The starting design was an antibody Fv set against the T9SS type A sorting domain-containing protein of Chitinophaga pinensis, with its heavy chain lying across the target's strands and its light chain beside a neighbouring loop. All structures and binding outcomes described here were computed, and none was measured.

Target sequence: MGKDAHTMGKNILLYPNPAQSSIRFQFSAQQARMSIFDAVGRQVVPASVIYAGQAIDISQLPTGVYLIQLDINGKKTVKHLLKTAE

Starting design: VH: QVQLQESGPGLVKPSETLSLTCTVSGGSISESIYLWGWIRQPPGKGLEWIGSIHIIGITVYNPSLKSRVTISVDTSKNQFSLKMNSMTAADTAVYYCARINVGIYDDSGHPPENAELYWGQGTLVTVSS VL: QSALTQPPSVSGAPGQRVAISCTGSSANIGADTQVHWYQQLPRTAPKLLIYGNNKRPSGVPDRFSGSQSGTSASLVITGLQPEDEADYFCQSVDTSKNMRVFGTGTKVTVL

Here is the predicted structure of the unmutated complex.
């Protein structure tokens, strides 16, 4: 008996937020596919596989608001990121 | 199949506020892979982007309109809305709502077919005394 | 407001080839941007014709093709048909203004 697909997104944490140079995700699955989009939906970081607690370098992203999509077992969830100056 | 339908007054007096609503059917406004946007087209002229909203509350507005535009969502009614203050005759246009799919891109960053705008039917708004 | 530049009109006889240019700047048409094209019949909403610079959605005839090079994009219609008479708009994202921008529009007339 598995969880409802809607509940998986509620257990995903992005930190820190705001962030300057790096971020991490907390989630219970083995891995996720991460993509980063700007606030108008343009992809700025191509999809790649990430693991829970992995440090993700965002130092090259300009200051602004980003939408980060995680795909975990086919279920897509979006978290927002506020990127600030270092 | 998703459908978008604009509703609101067809006539607005100068200096008053336009209020339009877009009703989404055949799909959910709460799906996180979409942005919801507004576009206008003055009669016989080109298209102008107004702005967009994501369900988590992130808005982006055309800088030339930002001071008088608000876009919001109402998840209980599966709707999103446009308010535009201080209307003038120059604001007479057909107003379209739209869905933008920010879904999964392939490994090369190419968008899927449905990453483009999906348009509503359009509603004419005339600003006249 | 900024717009992508298109010729106001082009025309051709049935069966001929027409091309529509869409000219921008590095902020809105470049190596990392995608240009989309829409067909707008009178008093209707625009309909997607070409996405991702050069891809055709299902149901769009192969006589429509798109390309992008430098800060310009092009829509080509071969084998022009009377039903192709419409307005055509290009669209991209302007990264300096953080917004979607449209071309000025081109009326295609079939002679």
């Amino acid at each position: 008996m598995g969880k409802d697909a809607h509940t998986m997104g509620k257990n995903i944490l992005l930190y820190p937020n705001p962030a300057q140079s790096s971020i991490r995700f907390q989630f219970s699955a083995q891995q996720a596919r991460m993509s980063i989009f700007d606030a108008v939906g343009r992809q700025v970081v191509p999809a790649s596989v990430i693991y829970a607690g992995q440090a993700i370098d965002i130092s090259q992203l300009p200051t602004g608001v980003y939408l980060i999509q995680l795909d975990i077992n086919g279920k897509k969830t979006v978290k927002h990121l506020l990127k600030t100056a270092e | 199949q998703v459908q978008l339908q604009e509703s609101g007054p067809g006539l607005v007096k100068p200096s008053e506020t336009l209020s339009l609503t877009c009703t989404v059917s055949g799909g959910s406004i709460s799906e996180s892979i979409y942005l919801w946007g507004w576009i206008r087209q003055p009669p016989g002229k080109g298209l102008e982007w107004i702005g967009s909203i994501h369900i988590i509350g992130i808005t982006v507005y055309n800088p030339s309109l930002k001071s008088r535009v608000t876009i919001s969502v109402d998840t209980s009614k599966n709707q999103f809305s446009l308010k535009m203050n201080s209307m003038t005759a120059a604001d007479t246009a057909v107003y379209y709502c739209a869905r933008i799919n920010v879904g999964i891109y392939d490994d090369s960053g190419h968008p899927p077919e449905n990453a483009e705008l999906y348009w509503g039917q359009g509603t004419l708004v005339t600003v006249s005394s | 407001q900024s717009a992508l530049t298109q010729p106001p009109s082009v025309s051709g006889a049935p069966g001929q080839r027409v091309a529509i240019s869409c000219t921008g700047s590095s902020a809105n048409i470049g190596a990392d941007t995608q240009v989309h094209w829409y067909q707008q019949l009178p008093r209707t909403a625009p309909k997607l014709l070409i996405y991702g610079n050069n891809k055709r959605p299902s149901g769009v005839p192969d006589r429509f093709s798109g390309s992008q090079s430098g800060t310009s994009a092009s829509l080509v219609i071969t084998g022009l048909q009377p039903e192709d008479e419409a307005d055509y708009f290009c669209q991209s994202v302007d990264t300096s203004k953080n917004m979607r921008v449209f071309g000025t529009g081109t009326k295609v007339t079939v002679l």

Binder residues carry the prefix H: (heavy) or L: (light) and are numbered sequentially along each chain; unprefixed residues belong to the target. In CDR-H1, H:S32 rested on V78, H:I33 on K76 and H:L35 on V40. In CDR-H2, H:H54 met L67 and V78, H:I56 met H80, H:I58 met V65, and H:V60 covered A39 and V40. H:D107 in CDR-H3 formed a salt bridge with R33. In CDR-L3, L:V93 lay against R42 and L:R100 hydrogen-bonded to the backbone of V40. Each variant was built on and compared with the current lead, initially this design.

H:S32R left predicted affinity about the same. Arginine rested on V78 as serine had, so its length and charge apparently found no use. It was not kept.

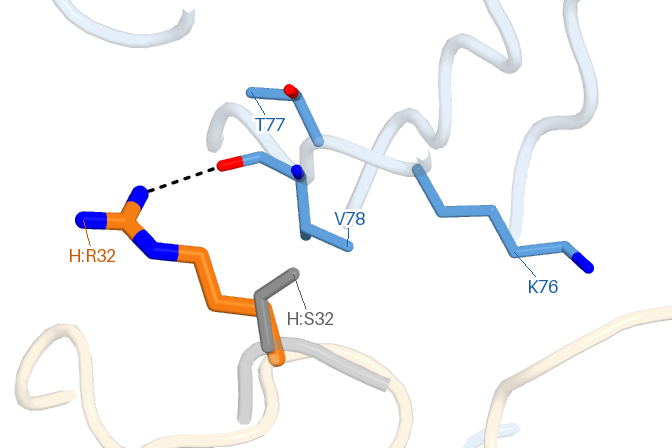
H:S32R beside K76, T77 and V78, with the old side chain gray, the new one orange and target residues blue. Dashes in these pictures mark polar contacts in a single prediction; the text follows the consensus of the predictions, so the two can differ.

With H:D107Q, predicted affinity was essentially unchanged. The salt bridge to R33 gave way to a glancing contact, suggesting that this charge pair contributed little net binding. The aspartate stayed.

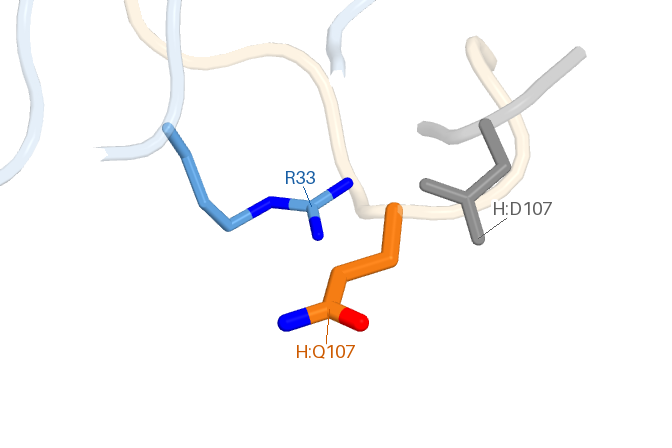
H:D107Q with target residue R33.

Together, H:I58V and L:N98L increased predicted affinity. The smaller H:V58 kept V65 and reached L67, while L:L98, in CDR-L3, settled against D38 and V40, which asparagine had only grazed. The pose shifted: H:I56 added L67 and K79, and the backbone of L:D32 in CDR-L1 hydrogen-bonded to R42. Better nonpolar coverage is a plausible cause, though neither substitution can be credited alone. This variant became the current lead.

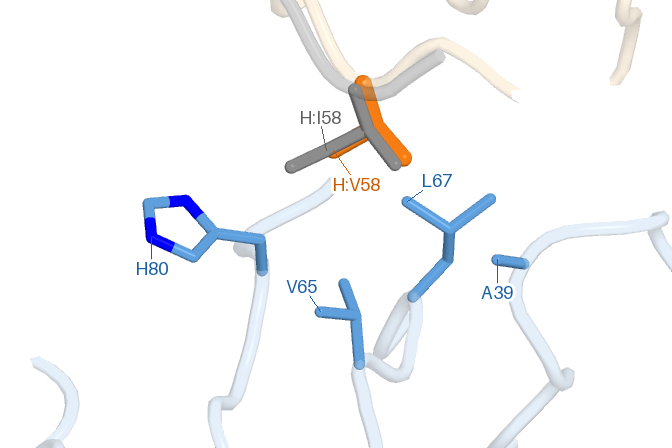
H:I58V among A39, V65, L67 and H80.

L:M99W decreased predicted affinity sharply. Methionine had brushed V40, whereas tryptophan made no lasting contact. H:S32 gained a hydrogen bond to the V78 backbone, but H:I56 lost L67 and K79, and H:V58 lost L67. The bulky ring may have disturbed how the binder's loops sat, and it was dropped.

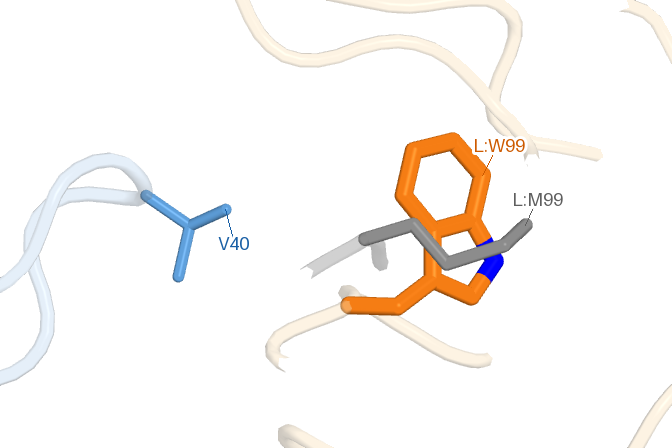
L:M99W next to V40.

Predicted affinity decreased with H:D107Y, which was discarded. Tyrosine gave up the R33 salt bridge and lay against N73 instead. Since glutamine had lost that bridge without penalty, the ring's bulk or placement seems the likelier problem.

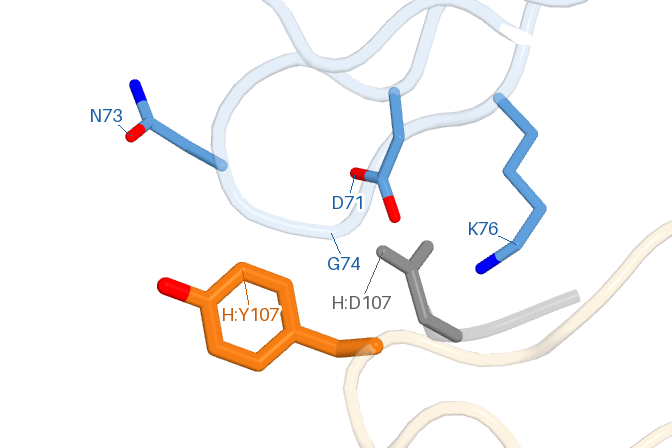
H:D107Y near D71, N73, G74 and K76, with the old binder laid onto the new pose.

H:Y105R, in CDR-H3, decreased predicted affinity and was set aside. Tyrosine had only skimmed Q43, and arginine found a hydrogen bond to the G41 backbone. However, L:D32 lost its hydrogen bond to R42 and L:V93 came off V40. The new bond seems to have come at the expense of the light chain's hold on the same loop.

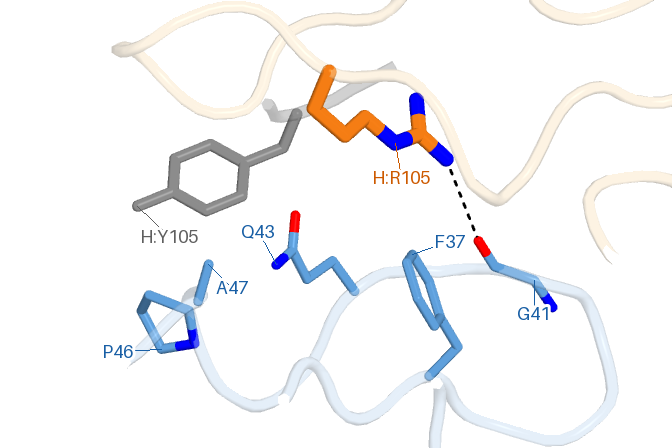
H:Y105R with F37, G41, Q43, P46 and A47.

A large decrease in predicted affinity followed H:L35R, so leucine stayed. It had packed against V40, and a charge is probably hard to bury beside that nonpolar side chain. The variant had no reliable pose, however, so its contacts could not confirm this.

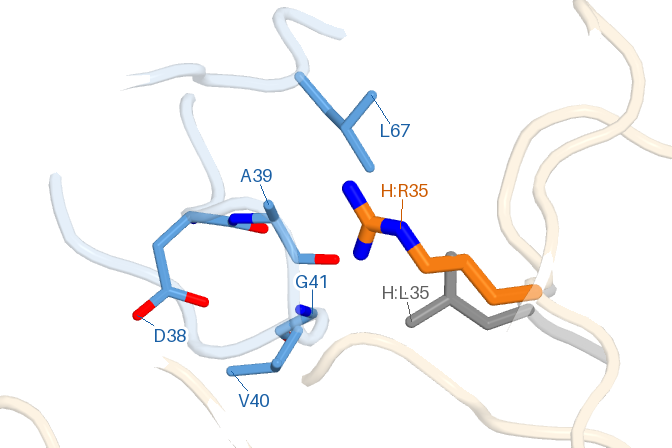
H:L35R near D38, A39, V40, G41 and L67, with the variant laid onto the earlier design's pose.

L:R100N decreased predicted affinity. Arginine's hydrogen bond to the V40 backbone vanished, asparagine held no stable contact, and the pose moved. The shorter side chain presumably could not span the gap, and arginine was retained.

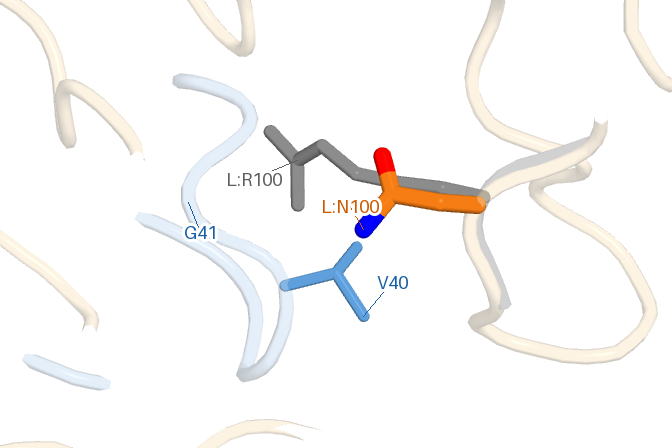
L:R100N beside V40 and G41.

The pair H:I33T and H:H54L decreased predicted affinity and was not carried forward. Threonine left K76 and only grazed V78, while leucine kept L67 but lost V78. In the shifted pose, H:S32 hydrogen-bonded to V78 and H80, and H:V102 met L67, but H:I56 lost L67 and K79, and H:V58 lost L67. Lost packing may have outweighed the gains, with each substitution's share unknown.

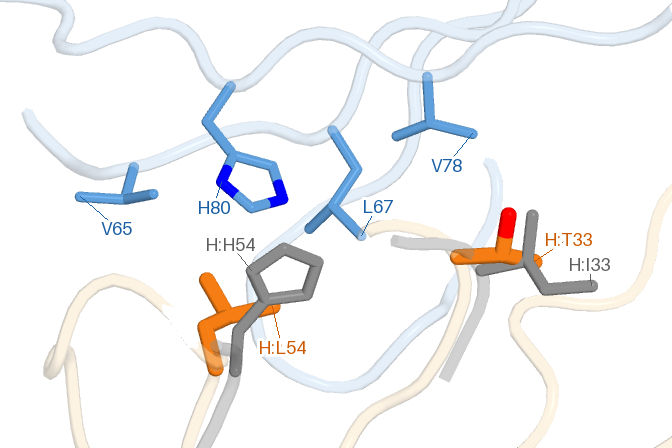
H:H54L and H:I33T with V65, L67, V78 and H80, the old binder laid onto the new pose.

H:I56S increased predicted affinity. Isoleucine had touched L67, V78, K79 and H80, and serine kept only H80. The pose shifted, and H:S32 gained a hydrogen bond to the V78 backbone. A small residue may have let the heavy chain sit more comfortably, although that bond had also appeared in poorer variants and cannot be the whole explanation. This became the current lead.

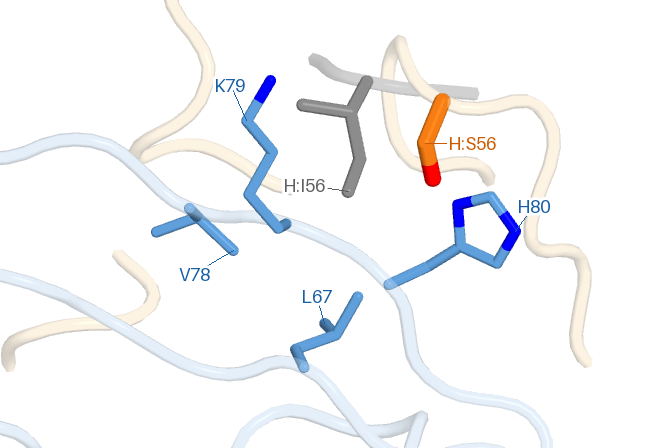
H:I56S against L67, V78, K79 and H80.

Predicted affinity decreased with H:V58M, and valine was kept. Methionine added L67 to valine's contacts with V65 and H80, H:L35 also reached L67, and H:S56 hydrogen-bonded to H80. But H:L35 and H:V60 both lost V40, and L:L98 lost D38. The longer side chain appears to have improved contact with the strands while loosening the loop.

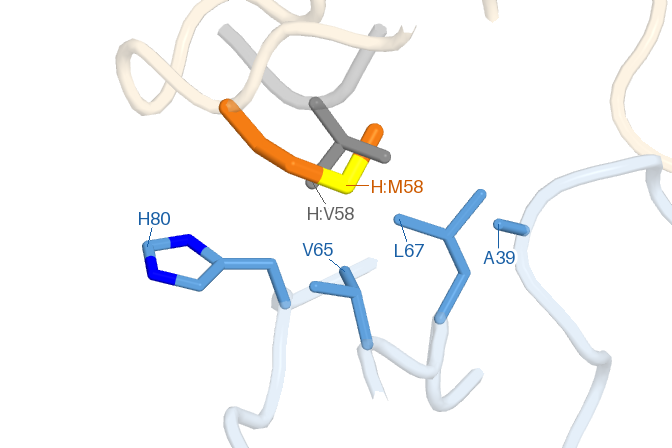
H:V58M among A39, V65, L67 and H80.

H:G103I, in CDR-H3, decreased predicted affinity steeply and was rejected. Glycine had lain lightly by F37 and Q69, whereas isoleucine pressed on Q69 and K76. The pose shifted, bringing H:I104 onto G41 but separating H:L35 from V40, H:V102 from F37 and L:L98 from D38. The position probably needed glycine's small size or backbone freedom.

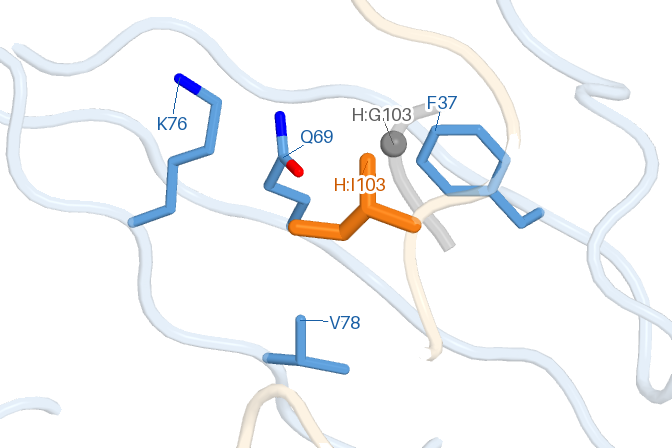
H:G103I with F37, Q69, K76 and V78.

H:Y105Q made little difference to predicted affinity. In the current lead, tyrosine lay against R42 and Q43, while glutamine only brushed Q43. The ring's packing thus seemed dispensable, and the earlier arginine result probably reflected what arginine introduced. Tyrosine remained.

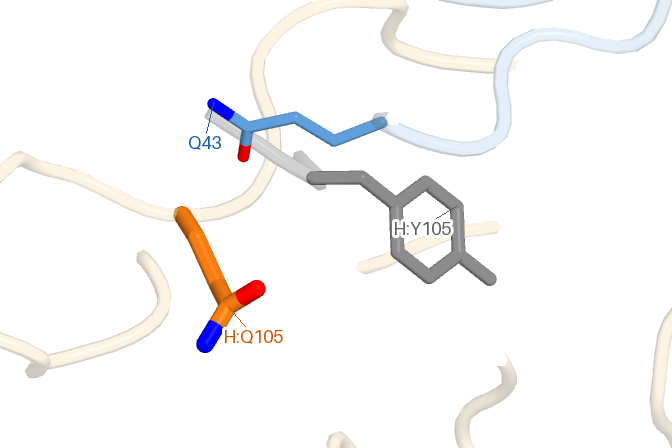
H:Y105Q beside Q43, with the old binder laid onto the new pose.

Combining H:S32T with H:L35F produced a large decrease in predicted affinity. Threonine moved to H80, giving up serine's packing and backbone hydrogen bond at V78, and phenylalanine left V40 for A39, V65 and L67. The pose changed, with new contacts including H:H54 on V65 and H:S56 on L82, while H:I33 lost K76, H:H54 lost L67 and H:S56 lost H80. The heavy chain seems to have slid out of register, though either substitution could have caused it. Neither was kept.

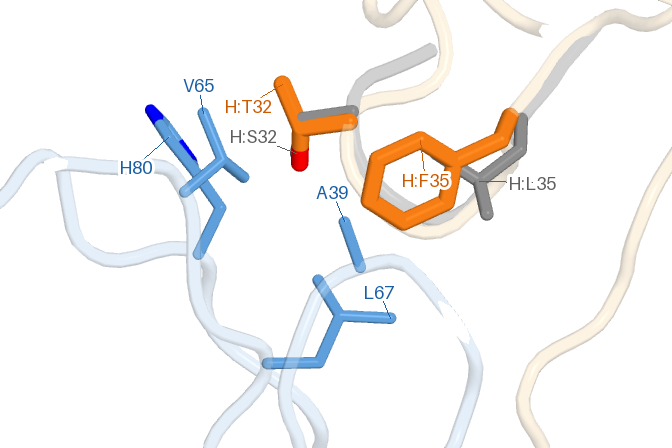
H:L35F and H:S32T with A39, V65, L67 and H80, the old binder laid onto the new pose.

H:S56N with H:D106E decreased predicted affinity, and both were dropped. Asparagine still rested on H80, and glutamate in CDR-H3 grazed Q43 as aspartate had. H:H54 lost L67, which may have mattered, but the contacts did not show which substitution was responsible.

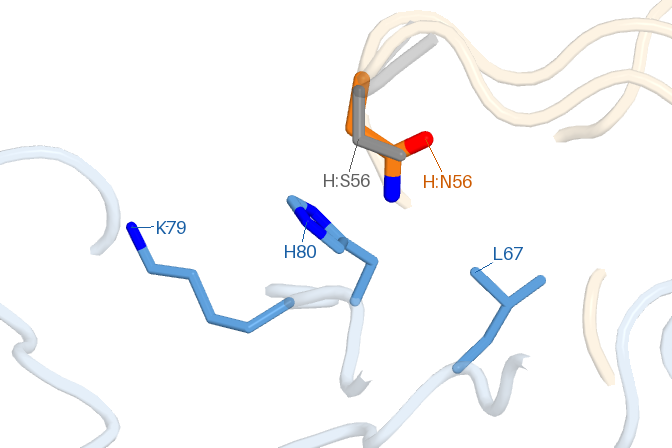
H:S56N near L67, K79 and H80.

Predicted affinity increased with L:T95K, in CDR-L3. Lysine lay against R42 as threonine had, and L:D32 gained a salt bridge to R42. A lysine beside an arginine offers no charge attraction, so the benefit was probably indirect, perhaps through positioning the aspartate. This variant became the current lead.

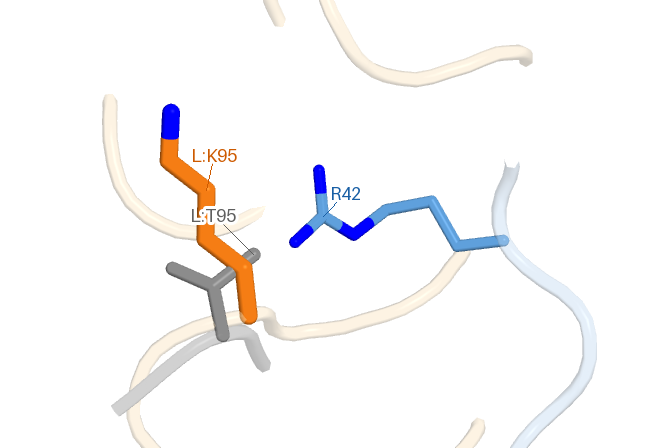
L:T95K next to R42.

H:V102L with L:M99H left predicted affinity roughly level. Leucine in CDR-H3 added G41 and V78 to valine's contacts with F37 and L67, while histidine skimmed V40 as methionine had. H:H54 gained V78, H:V58 gained L67 and H:Y105 gained Q43. The extra contacts brought no net benefit, though the substitutions might have offset each other, and the current lead stood.

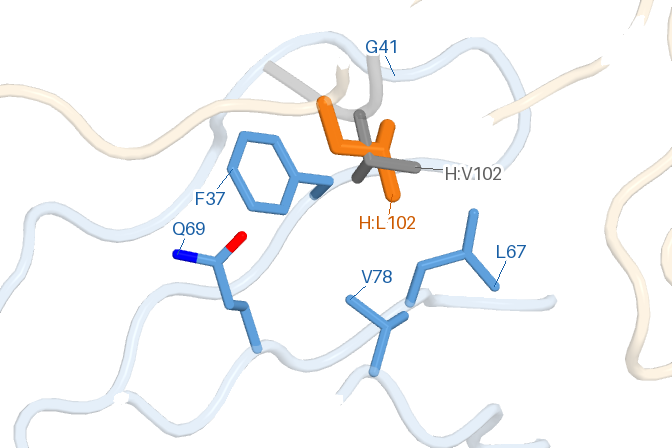
H:V102L among F37, G41, L67, Q69 and V78.

The best design overall carried H:I56S, H:I58V, L:T95K and L:N98L. Its predicted affinity was far higher than that of the starting design, and its interface was modelled with confidence.

Final design: VH: QVQLQESGPGLVKPSETLSLTCTVSGGSISESIYLWGWIRQPPGKGLEWIGSIHISGVTVYNPSLKSRVTISVDTSKNQFSLKMNSMTAADTAVYYCARINVGIYDDSGHPPENAELYWGQGTLVTVSS VL: QSALTQPPSVSGAPGQRVAISCTGSSANIGADTQVHWYQQLPRTAPKLLIYGNNKRPSGVPDRFSGSQSGTSASLVITGLQPEDEADYFCQSVDKSKLMRVFGTGTKVTVL

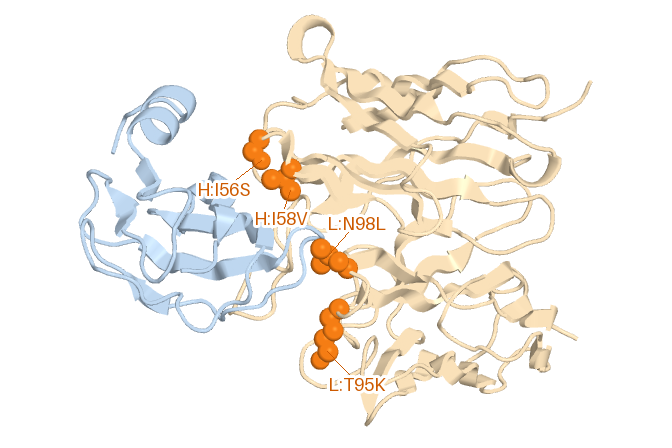
The whole final complex, with the target pale blue, the binder pale orange and side chains that differ from the start as orange spheres.

For this target, the predictions favored a binder that held the A39 to R42 loop and the adjacent strands at once. V40 was enclosed by nonpolar side chains: H:L35, H:V60, framework H:W49, L:V93 and L:L98. Its backbone took a hydrogen bond from the long L:R100, and R42 paired with the acidic L:D32, with L:K95 alongside. On the strands, modest side chains suited the surface: H:V58 on V65, H:H54 and H:V102 on L67, H:I33 on K76 and V78, H:S32 bonding to the V78 backbone, and a small H:S56 by H80. The R33 salt bridge and the H:Y105 ring appeared optional.

The predictions disfavored arginine at H:L35 or H:Y105, a large aromatic at L:M99 or H:D107, a long side chain at H:V58, bulk at H:G103, and shortening L:R100. New contacts were a poor trade when they came with a looser hold on V40.